Design review of a minibinder against a DUF177 domain-containing protein

The target was a DUF177 domain-containing protein from Campylobacterales, possibly a single domain of it.

Target sequence: MKIEFRKLPTVKKDFSTSLLSVKFEGTFCKISSTLAKFETTLRGTIECACCRCSETDTLDLDETFDFLVSDRVHKNEESEDLIIELNNDIIDFDEIIQSEVASFQSEYYLCDTCKENNEDFEKEF

Starting binder sequence: NYKARQRAEWAIKRLLRRIKKKKKELSRREIKGSVENHAKLYEIKLFAKKGLEKVKKNENLLPPKLVEFLEKGFREILSQ

Computed backbone of the complex, before any changes:
Amino acid sequence: MKIEFRKLPTVKKDFSTSLLSVKFEGTFCKISSTLAKFETTLRGTIECACCRCSETDTLDLDETFDFLVSDRVHKNEESEDLIIELNNDIIDFDEIIQSEVASFQSEYYLCDTCKENNEDFEKEF
Amino acid sequence: NYKARQRAEWAIKRLLRRIKKKKKELSRREIKGSVENHAKLYEIKLFAKKGLEKVKKNENLLPPKLVEFLEKGFREILSQ
């Protein structure tokens, strides 16, 4: 699903889209001429490898997060705010879904066994 | 590379947010059993260390002030 930034409403509008086994939904609206706010949930299942033992597992995602989309470069460099800077006026929801899924599939999943079996791991910190 | 920067920034900021949320939940609730509490604290600290590594790996893609801000965020988690 793709939408044009310049066509975004100032009143909150619902959206719902999916990619593979993941559903991405929420609201969006412009909050200024150069900024839009998204309030979203991402739900579904993905395959992940445990970052400690490398065993592949199926992870249930239920993530709620907000982010901003801008049609220009922002200088908010000392912030945790997620800002997507567009270079072509297009908001690509599939790219956003892929970015969030990739954040789990890299090194950010720890299986229950490795979480509970942590006696030697604490010495690493 | 604009795409690589945004992907790295997304991953690092999302990780920091998830860790902070988990830590806040740990401090608010009574955690049943020392094993469960220990496992959650271990996960938080492991991913804070991984967050620092990710920031350093991508430091040439990110604005210097943002690098400092993110490193401070992860280091504060590790010091607790």
């Amino acid at each position: 699903m793709k939408i044009e930034f310049r066509k975004l409403p100032t009143v909150k509008k619902d959206f719902s889209t999916s990619l593979l086994s993941v559903k991405f939904e929420g609201t969006f609206c412009k909050i200024s001429s150069t900024l839009a706010k998204f309030e979203t949930t991402l739900r579904g299942t993905i395959e992940c490898a445990c970052c400690r033992c490398s065993e592949t597992d199926t992870l249930d995602l239920d993530e709620t997060f907000d982010f901003l989309v801008s049609d220009r470069v922002h200088k908010n460099e000392e912030s945790e705010d997620l800002i997507i800077e567009l270079n072509n006026d297009i908001i690509d929801f599939d790219e956003i879904i892929q970015s969030e899924v990739a954040s789990f599939q890299s090194e950010y999943y720890l299986c229950d066994t490795c979480k509970e079996n942590n006696e030697d791991f604490e010495k690493e910190f | 590379n604009y795409k690589a920067r945004q992907r790295a920034e997304w991953a690092i900021k999302r990780l920091l947010r998830r860790i902070k949320k988990k830590k806040k939940e740990l401090s608010r609730r009574e955690i049943k059993g020392s094993v469960e509490n220990h496992a959650k604290l271990y996960e938080i600290k492991l991913f804070a260390k991984k967050g620092l590594e990710k920031v350093k790996k991508n430091e040439n893609l990110l604005p210097p002030k943002l690098v400092e801000f993110l490193e401070k965020g992860f280091r504060e988690i590790l010091s607790q």

All structures here were computed, and every effect on binding reflects a calculated interface score rather than a measurement.

The first mutant carried R17Q in the binder's first helix, and it ranked higher than the starting design. R17 had formed salt bridges with target E80 and D81, whereas glutamine lay against E80 and hydrogen-bonded to its backbone. A shorter, neutral side chain may have fitted this loop better despite its acidity. Binder K50 also gained contact with target Y108. This mutant became the reference, the design against which further mutations were made and compared.

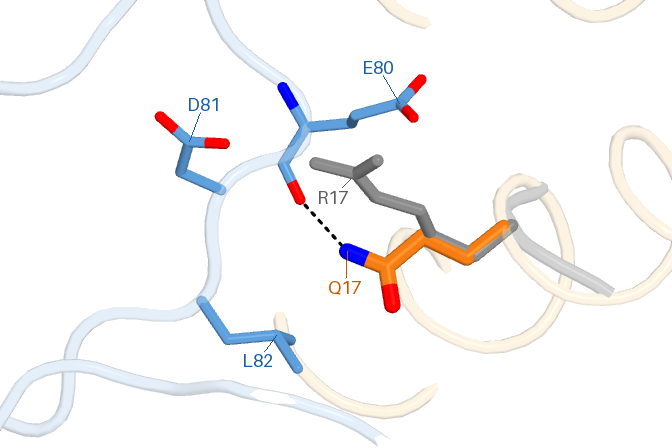
Close-up of R17Q with target E80, D81 and L82, showing the old side chain in gray, the new one in orange and target residues in blue. These views use one predicted model apiece and draw its polar contacts as dashes; some don't hold up in repeat predictions, and the text doesn't count them.

With R14A, in the same helix, the modelled interface deteriorated sharply. The arginine had paired with target E63 and E100 while resting against F65 and L82. Alanine kept only the L82 contact, and binder W10 lost touch with target I96 and S99. The site probably needed both features of arginine, a positive tip for the carboxylates and a long stem to cover hydrophobic surface.

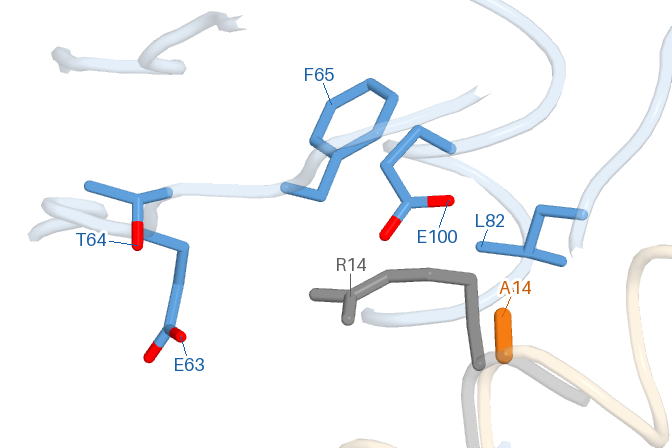
R14A with target E63, T64, F65, L82 and E100.

R18K, one helical turn further along, came out behind in the prediction. Lysine stayed against target F104 and found a salt bridge with E107, but gave up the arginine's salt bridge to E100 and hydrogen bond to S103. Keeping the charge was apparently not enough, perhaps because an amine cannot engage as many partners as a broad guanidinium group.

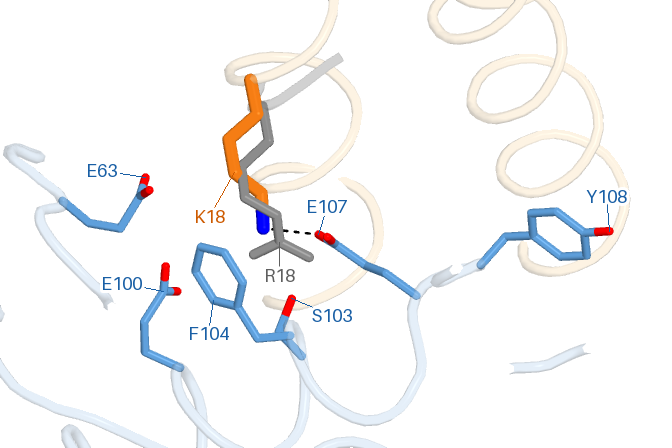
R18K with target E63, E100, S103, F104, E107 and Y108.

F47L, in the binder's second helix, left the ranking essentially unchanged. The phenylalanine had lain against target Y108, Y109 and L110, while leucine touched E107 instead. Binder R18 also gained a salt bridge with target E107, which may have offset the lost packing. The reference kept F47.

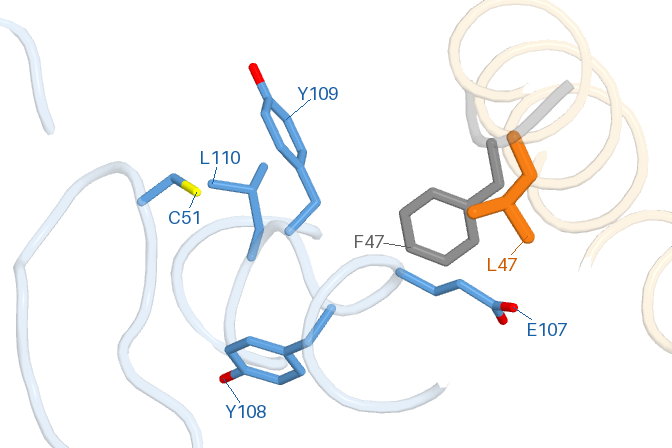
F47L with target C51, E107, Y108, Y109 and L110.

K49P, also in the second helix, brought a predicted loss. The lysine had hydrogen-bonded to the backbone of target E124 and rested on F125. Proline made no lasting contact, and the binder shifted on the target. Since proline lacks the amide hydrogen that a helix relies on, local distortion may have contributed along with the missing contacts.

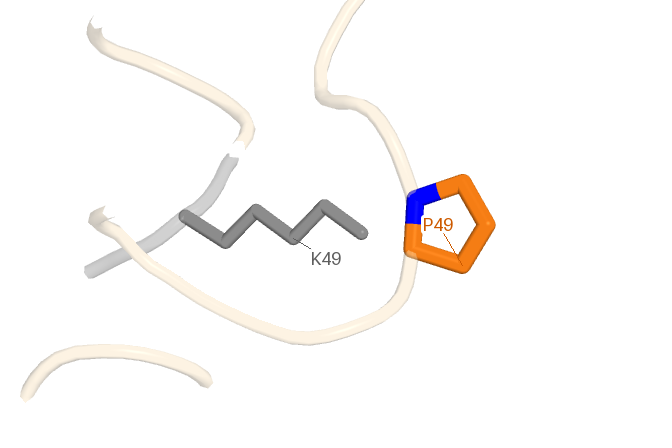
K49P, with the old binder laid onto the new pose and no target residue near enough to be drawn.

The A11I mutant, altered in the first helix, was superior by the score. Alanine had only grazed target S103, but isoleucine settled against both A102 and S103. On either side, binder R7 gained contact with target Q98, and binder L15 exchanged target Y108 for S106. The larger hydrophobic side chain plausibly filled spare room over the small residues of this target helix. The reference now carried R17Q+A11I.

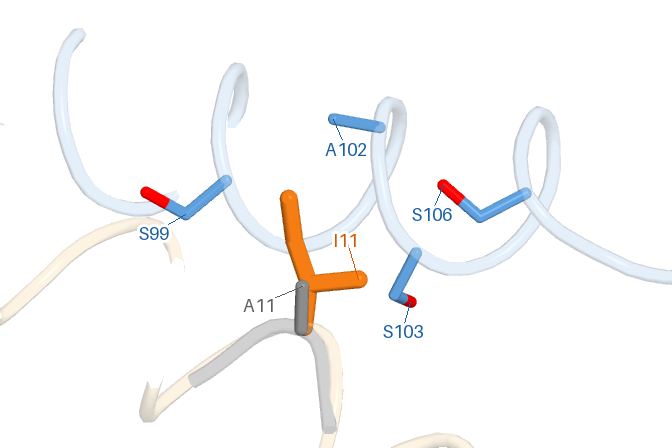
A11I with target S99, A102, S103 and S106.

E43D, in the second helix, produced a large predicted loss. E43 had no persistent target contact in the reference, and aspartate actually added a salt bridge with target K115, so the local contacts did not explain the result. Elsewhere, binder R7, K13 and L15 lost interactions with target S99, S79 and S106, respectively. Aspartate favors helices less than glutamate does and may have unsettled the binder.

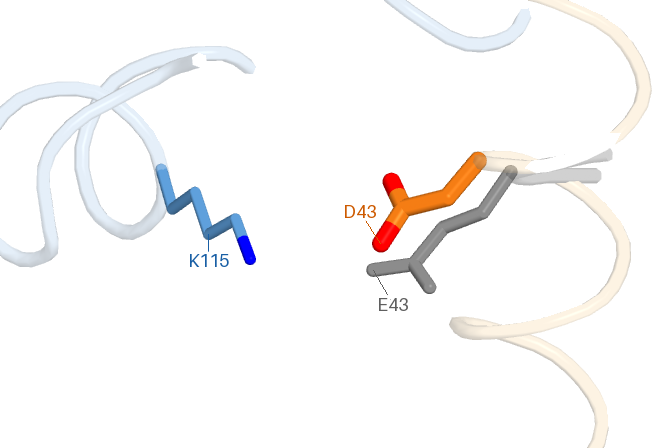
E43D with target K115.

L16I, in the first helix, ranked lower than the reference. Both side chains lay against target E80, but in the mutant binder Q17 no longer packed against that residue, and binder K65 lost target E77. Isoleucine branches closer to the backbone, and that shape may have seated this target loop less well.

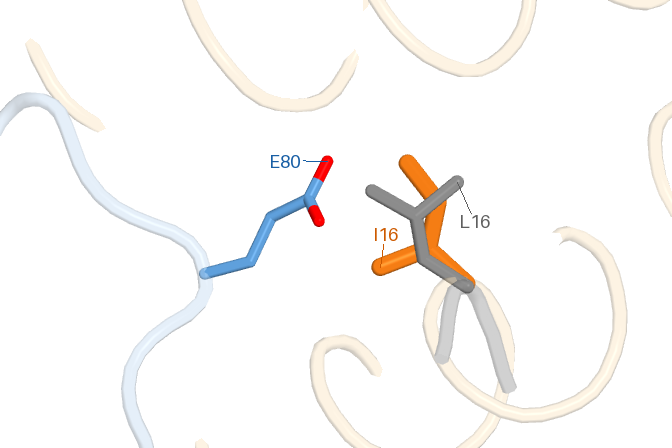
L16I with target E80.

K21R, further along that helix, made no appreciable difference to the score. The lysine had no stable partner on the target, and arginine reached E63 to form a salt bridge. An extra ion pair at the exposed rim probably offered little, especially with a glutamate already engaged by binder R14. The mutation was not kept.

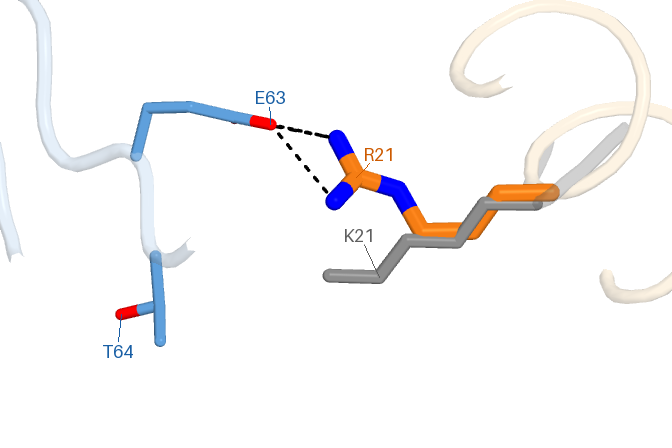
K21R with target E63 and T64.

R18K was tried again, now on the R17Q+A11I reference, and the modelled interface deteriorated. Here the arginine touched target E63 and F104, formed salt bridges with E100 and E107, and hydrogen-bonded to both the side chain and backbone of S103. Lysine retained F104, E107 and the side-chain bond to S103, but lost the rest. The E100 salt bridge had thus disappeared in both backgrounds, suggesting that it mattered.

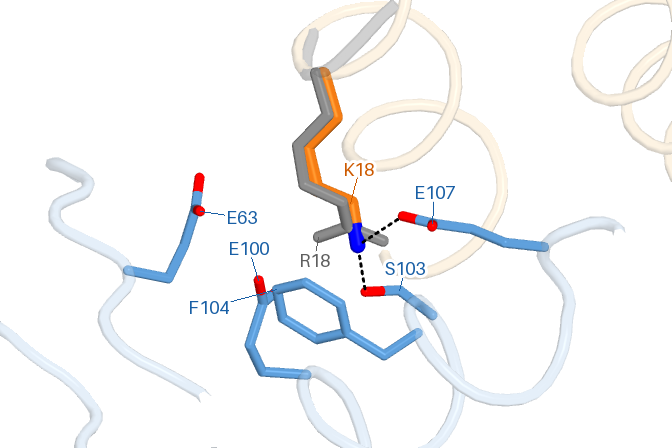
R18K with target E63, E100, S103, F104 and E107.

H38Q, in the second helix, came out level in the prediction. Histidine had made no consistent target contact in the reference, and glutamine merely brushed target F125. This polar exchange seemed too peripheral to matter, and H38 stayed.

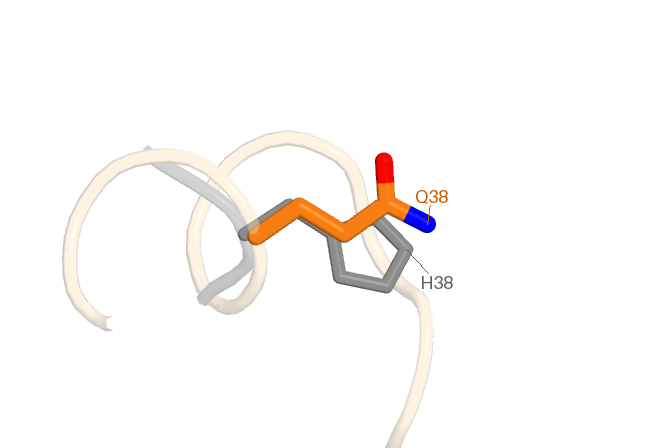
H38Q, with no target residue near enough to be drawn.

R18V was inferior by the score. Valine made only glancing contact with target E63 and F104, and it could form none of the arginine's side-chain bonds to E100, S103 or E107. Binder A39 and L41 gained contacts with target K115 and F121, but these evidently did not compensate. A short hydrophobic group appeared ill suited to this largely acidic site.

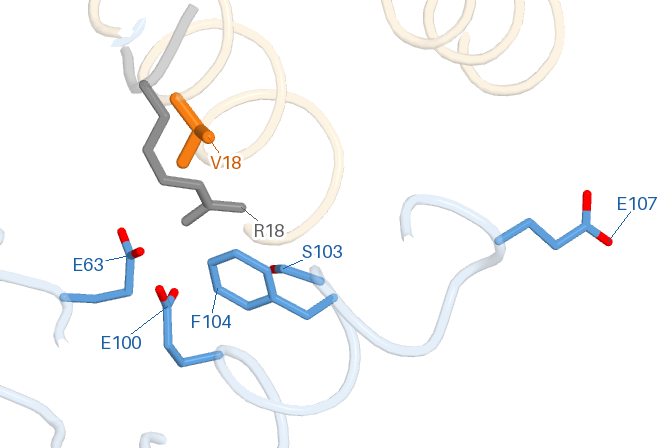
R18V with target E63, E100, S103, F104 and E107.

The L16N mutant fell far behind in the prediction. Asparagine did not hold the leucine's contact with target E80. Binder Q17 also lost its packing against that residue, while binder K65 and L66 lost theirs against target E77. Together with L16I, this suggested that both the shape and the hydrophobic bulk of leucine helped support the contacts along this loop.

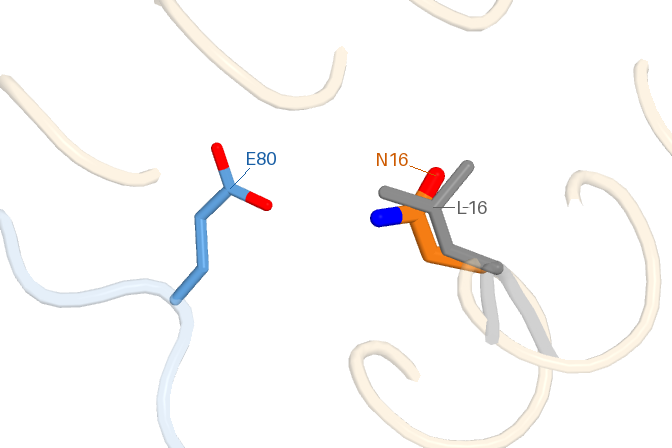
L16N with target E80.

R18N ranked much lower than the reference. Of the arginine's target contacts, asparagine kept only F104, and binder W10 and L15 lost packing against target E100 and S106. Like lysine and valine, it failed to pair with target E100. The contacts did not clearly explain why it fared worse than valine, though asparagine's poor helix propensity may have played a part.

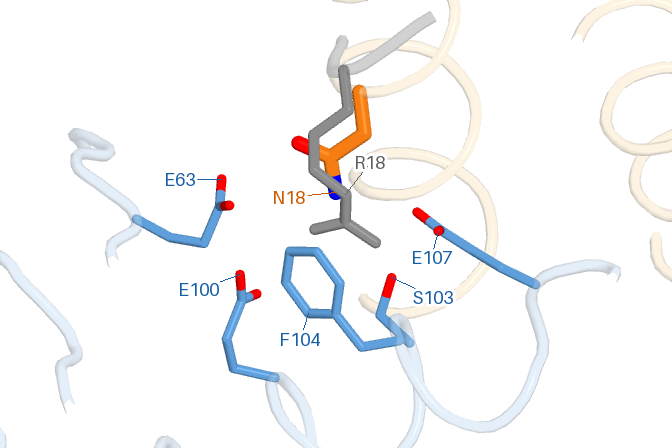
R18N with target E63, E100, S103, F104 and E107.

I11F resulted in a predicted loss. Phenylalanine still covered target A102 and S103 and also reached Y108, but binder R7 lost its packing against target Q98 and S99 and its hydrogen bond to S99. The ring may have been too bulky to let the neighboring turn sit close. With alanine also behind isoleucine, the position seemed to prefer intermediate size.

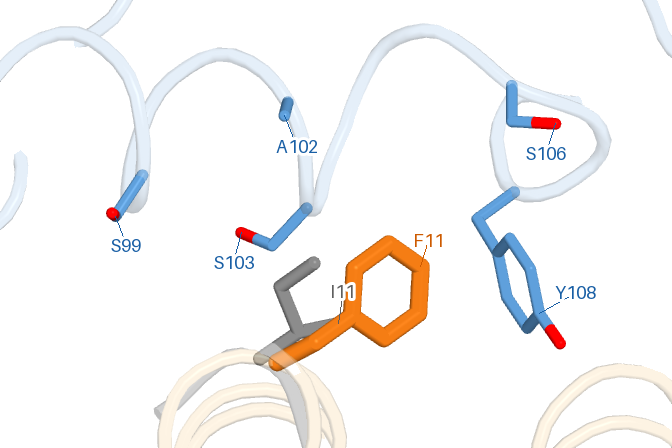
I11F with target S99, A102, S103, S106 and Y108.

L46E, in the second helix, neither raised nor lowered the ranking noticeably. Glutamate lay against target Y108 as leucine had, although binder Y42 lost its packing against target F121. The methylene groups of glutamate probably supplied enough surface for this contact. The reference retained L46.

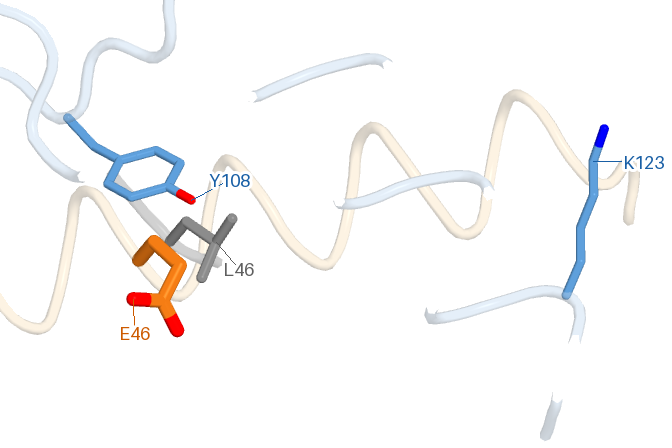
L46E with target Y108 and K123.

Y2L, at the start of the first helix, scored about the same as the reference. Tyrosine had only skimmed target E85 and N87. Leucine rested against N87, and binder K3 gained packing against target E95, but these small changes at the edge of the interface apparently counted for little. The mutation was not adopted.

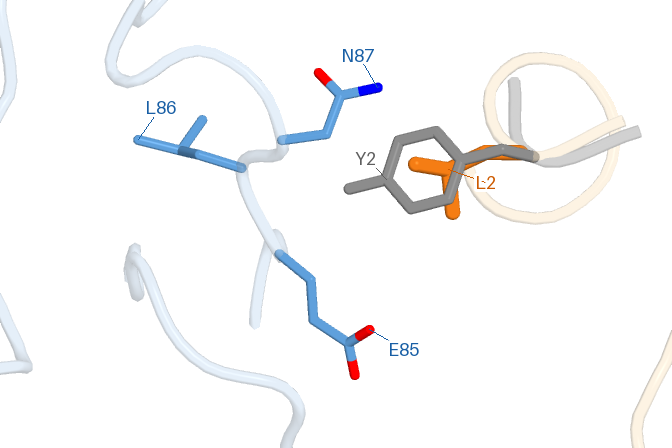
Y2L with target E85, L86 and N87.

The best design overall was R17Q+A11I. It ranked far higher than the starting design, and its interface was predicted with confidence.

Final binder sequence: NYKARQRAEWIIKRLLQRIKKKKKELSRREIKGSVENHAKLYEIKLFAKKGLEKVKKNENLLPPKLVEFLEKGFREILSQ

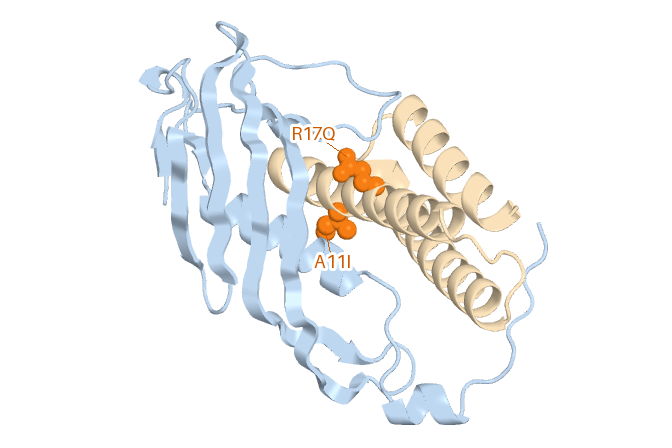
The whole final complex, with the target in pale blue, the binder in pale orange and the side chains that differ from the start as orange spheres.

The predictions favored a binder whose first helix carried most of the interface. Binder W10 sat in a hydrophobic patch formed by target F65, F67, L82, I84 and I96 and hydrogen-bonded to E100, although it was never mutated to test its importance. Beside it, the models preferred arginine at binder positions 14 and 18, whose length and charge served target E63, E100 and E107. Position 11 did best with a medium-sized hydrophobic residue, isoleucine, over target A102 and S103. Against target E80, the predictions favored leucine at binder position 16 and neutral glutamine at 17. The binder's untested K3, R5 and R7 paired with target E85 and E95, and its third helix lay along the target loop from E77 to E80.

Binder positions 2, 21, 38, 46 and 47 tolerated the one substitution tried at each. The changes to avoid, by these predictions, were replacing arginine at 14 with alanine or at 18 even with lysine, placing an aromatic ring at 11, using isoleucine or asparagine at 16, and putting aspartate at 43 or proline at 49 in the second helix. Added salt bridges were no guarantee of a predicted gain on this acidic surface, and the mutations that came out ahead both introduced uncharged side chains that fitted closely against it.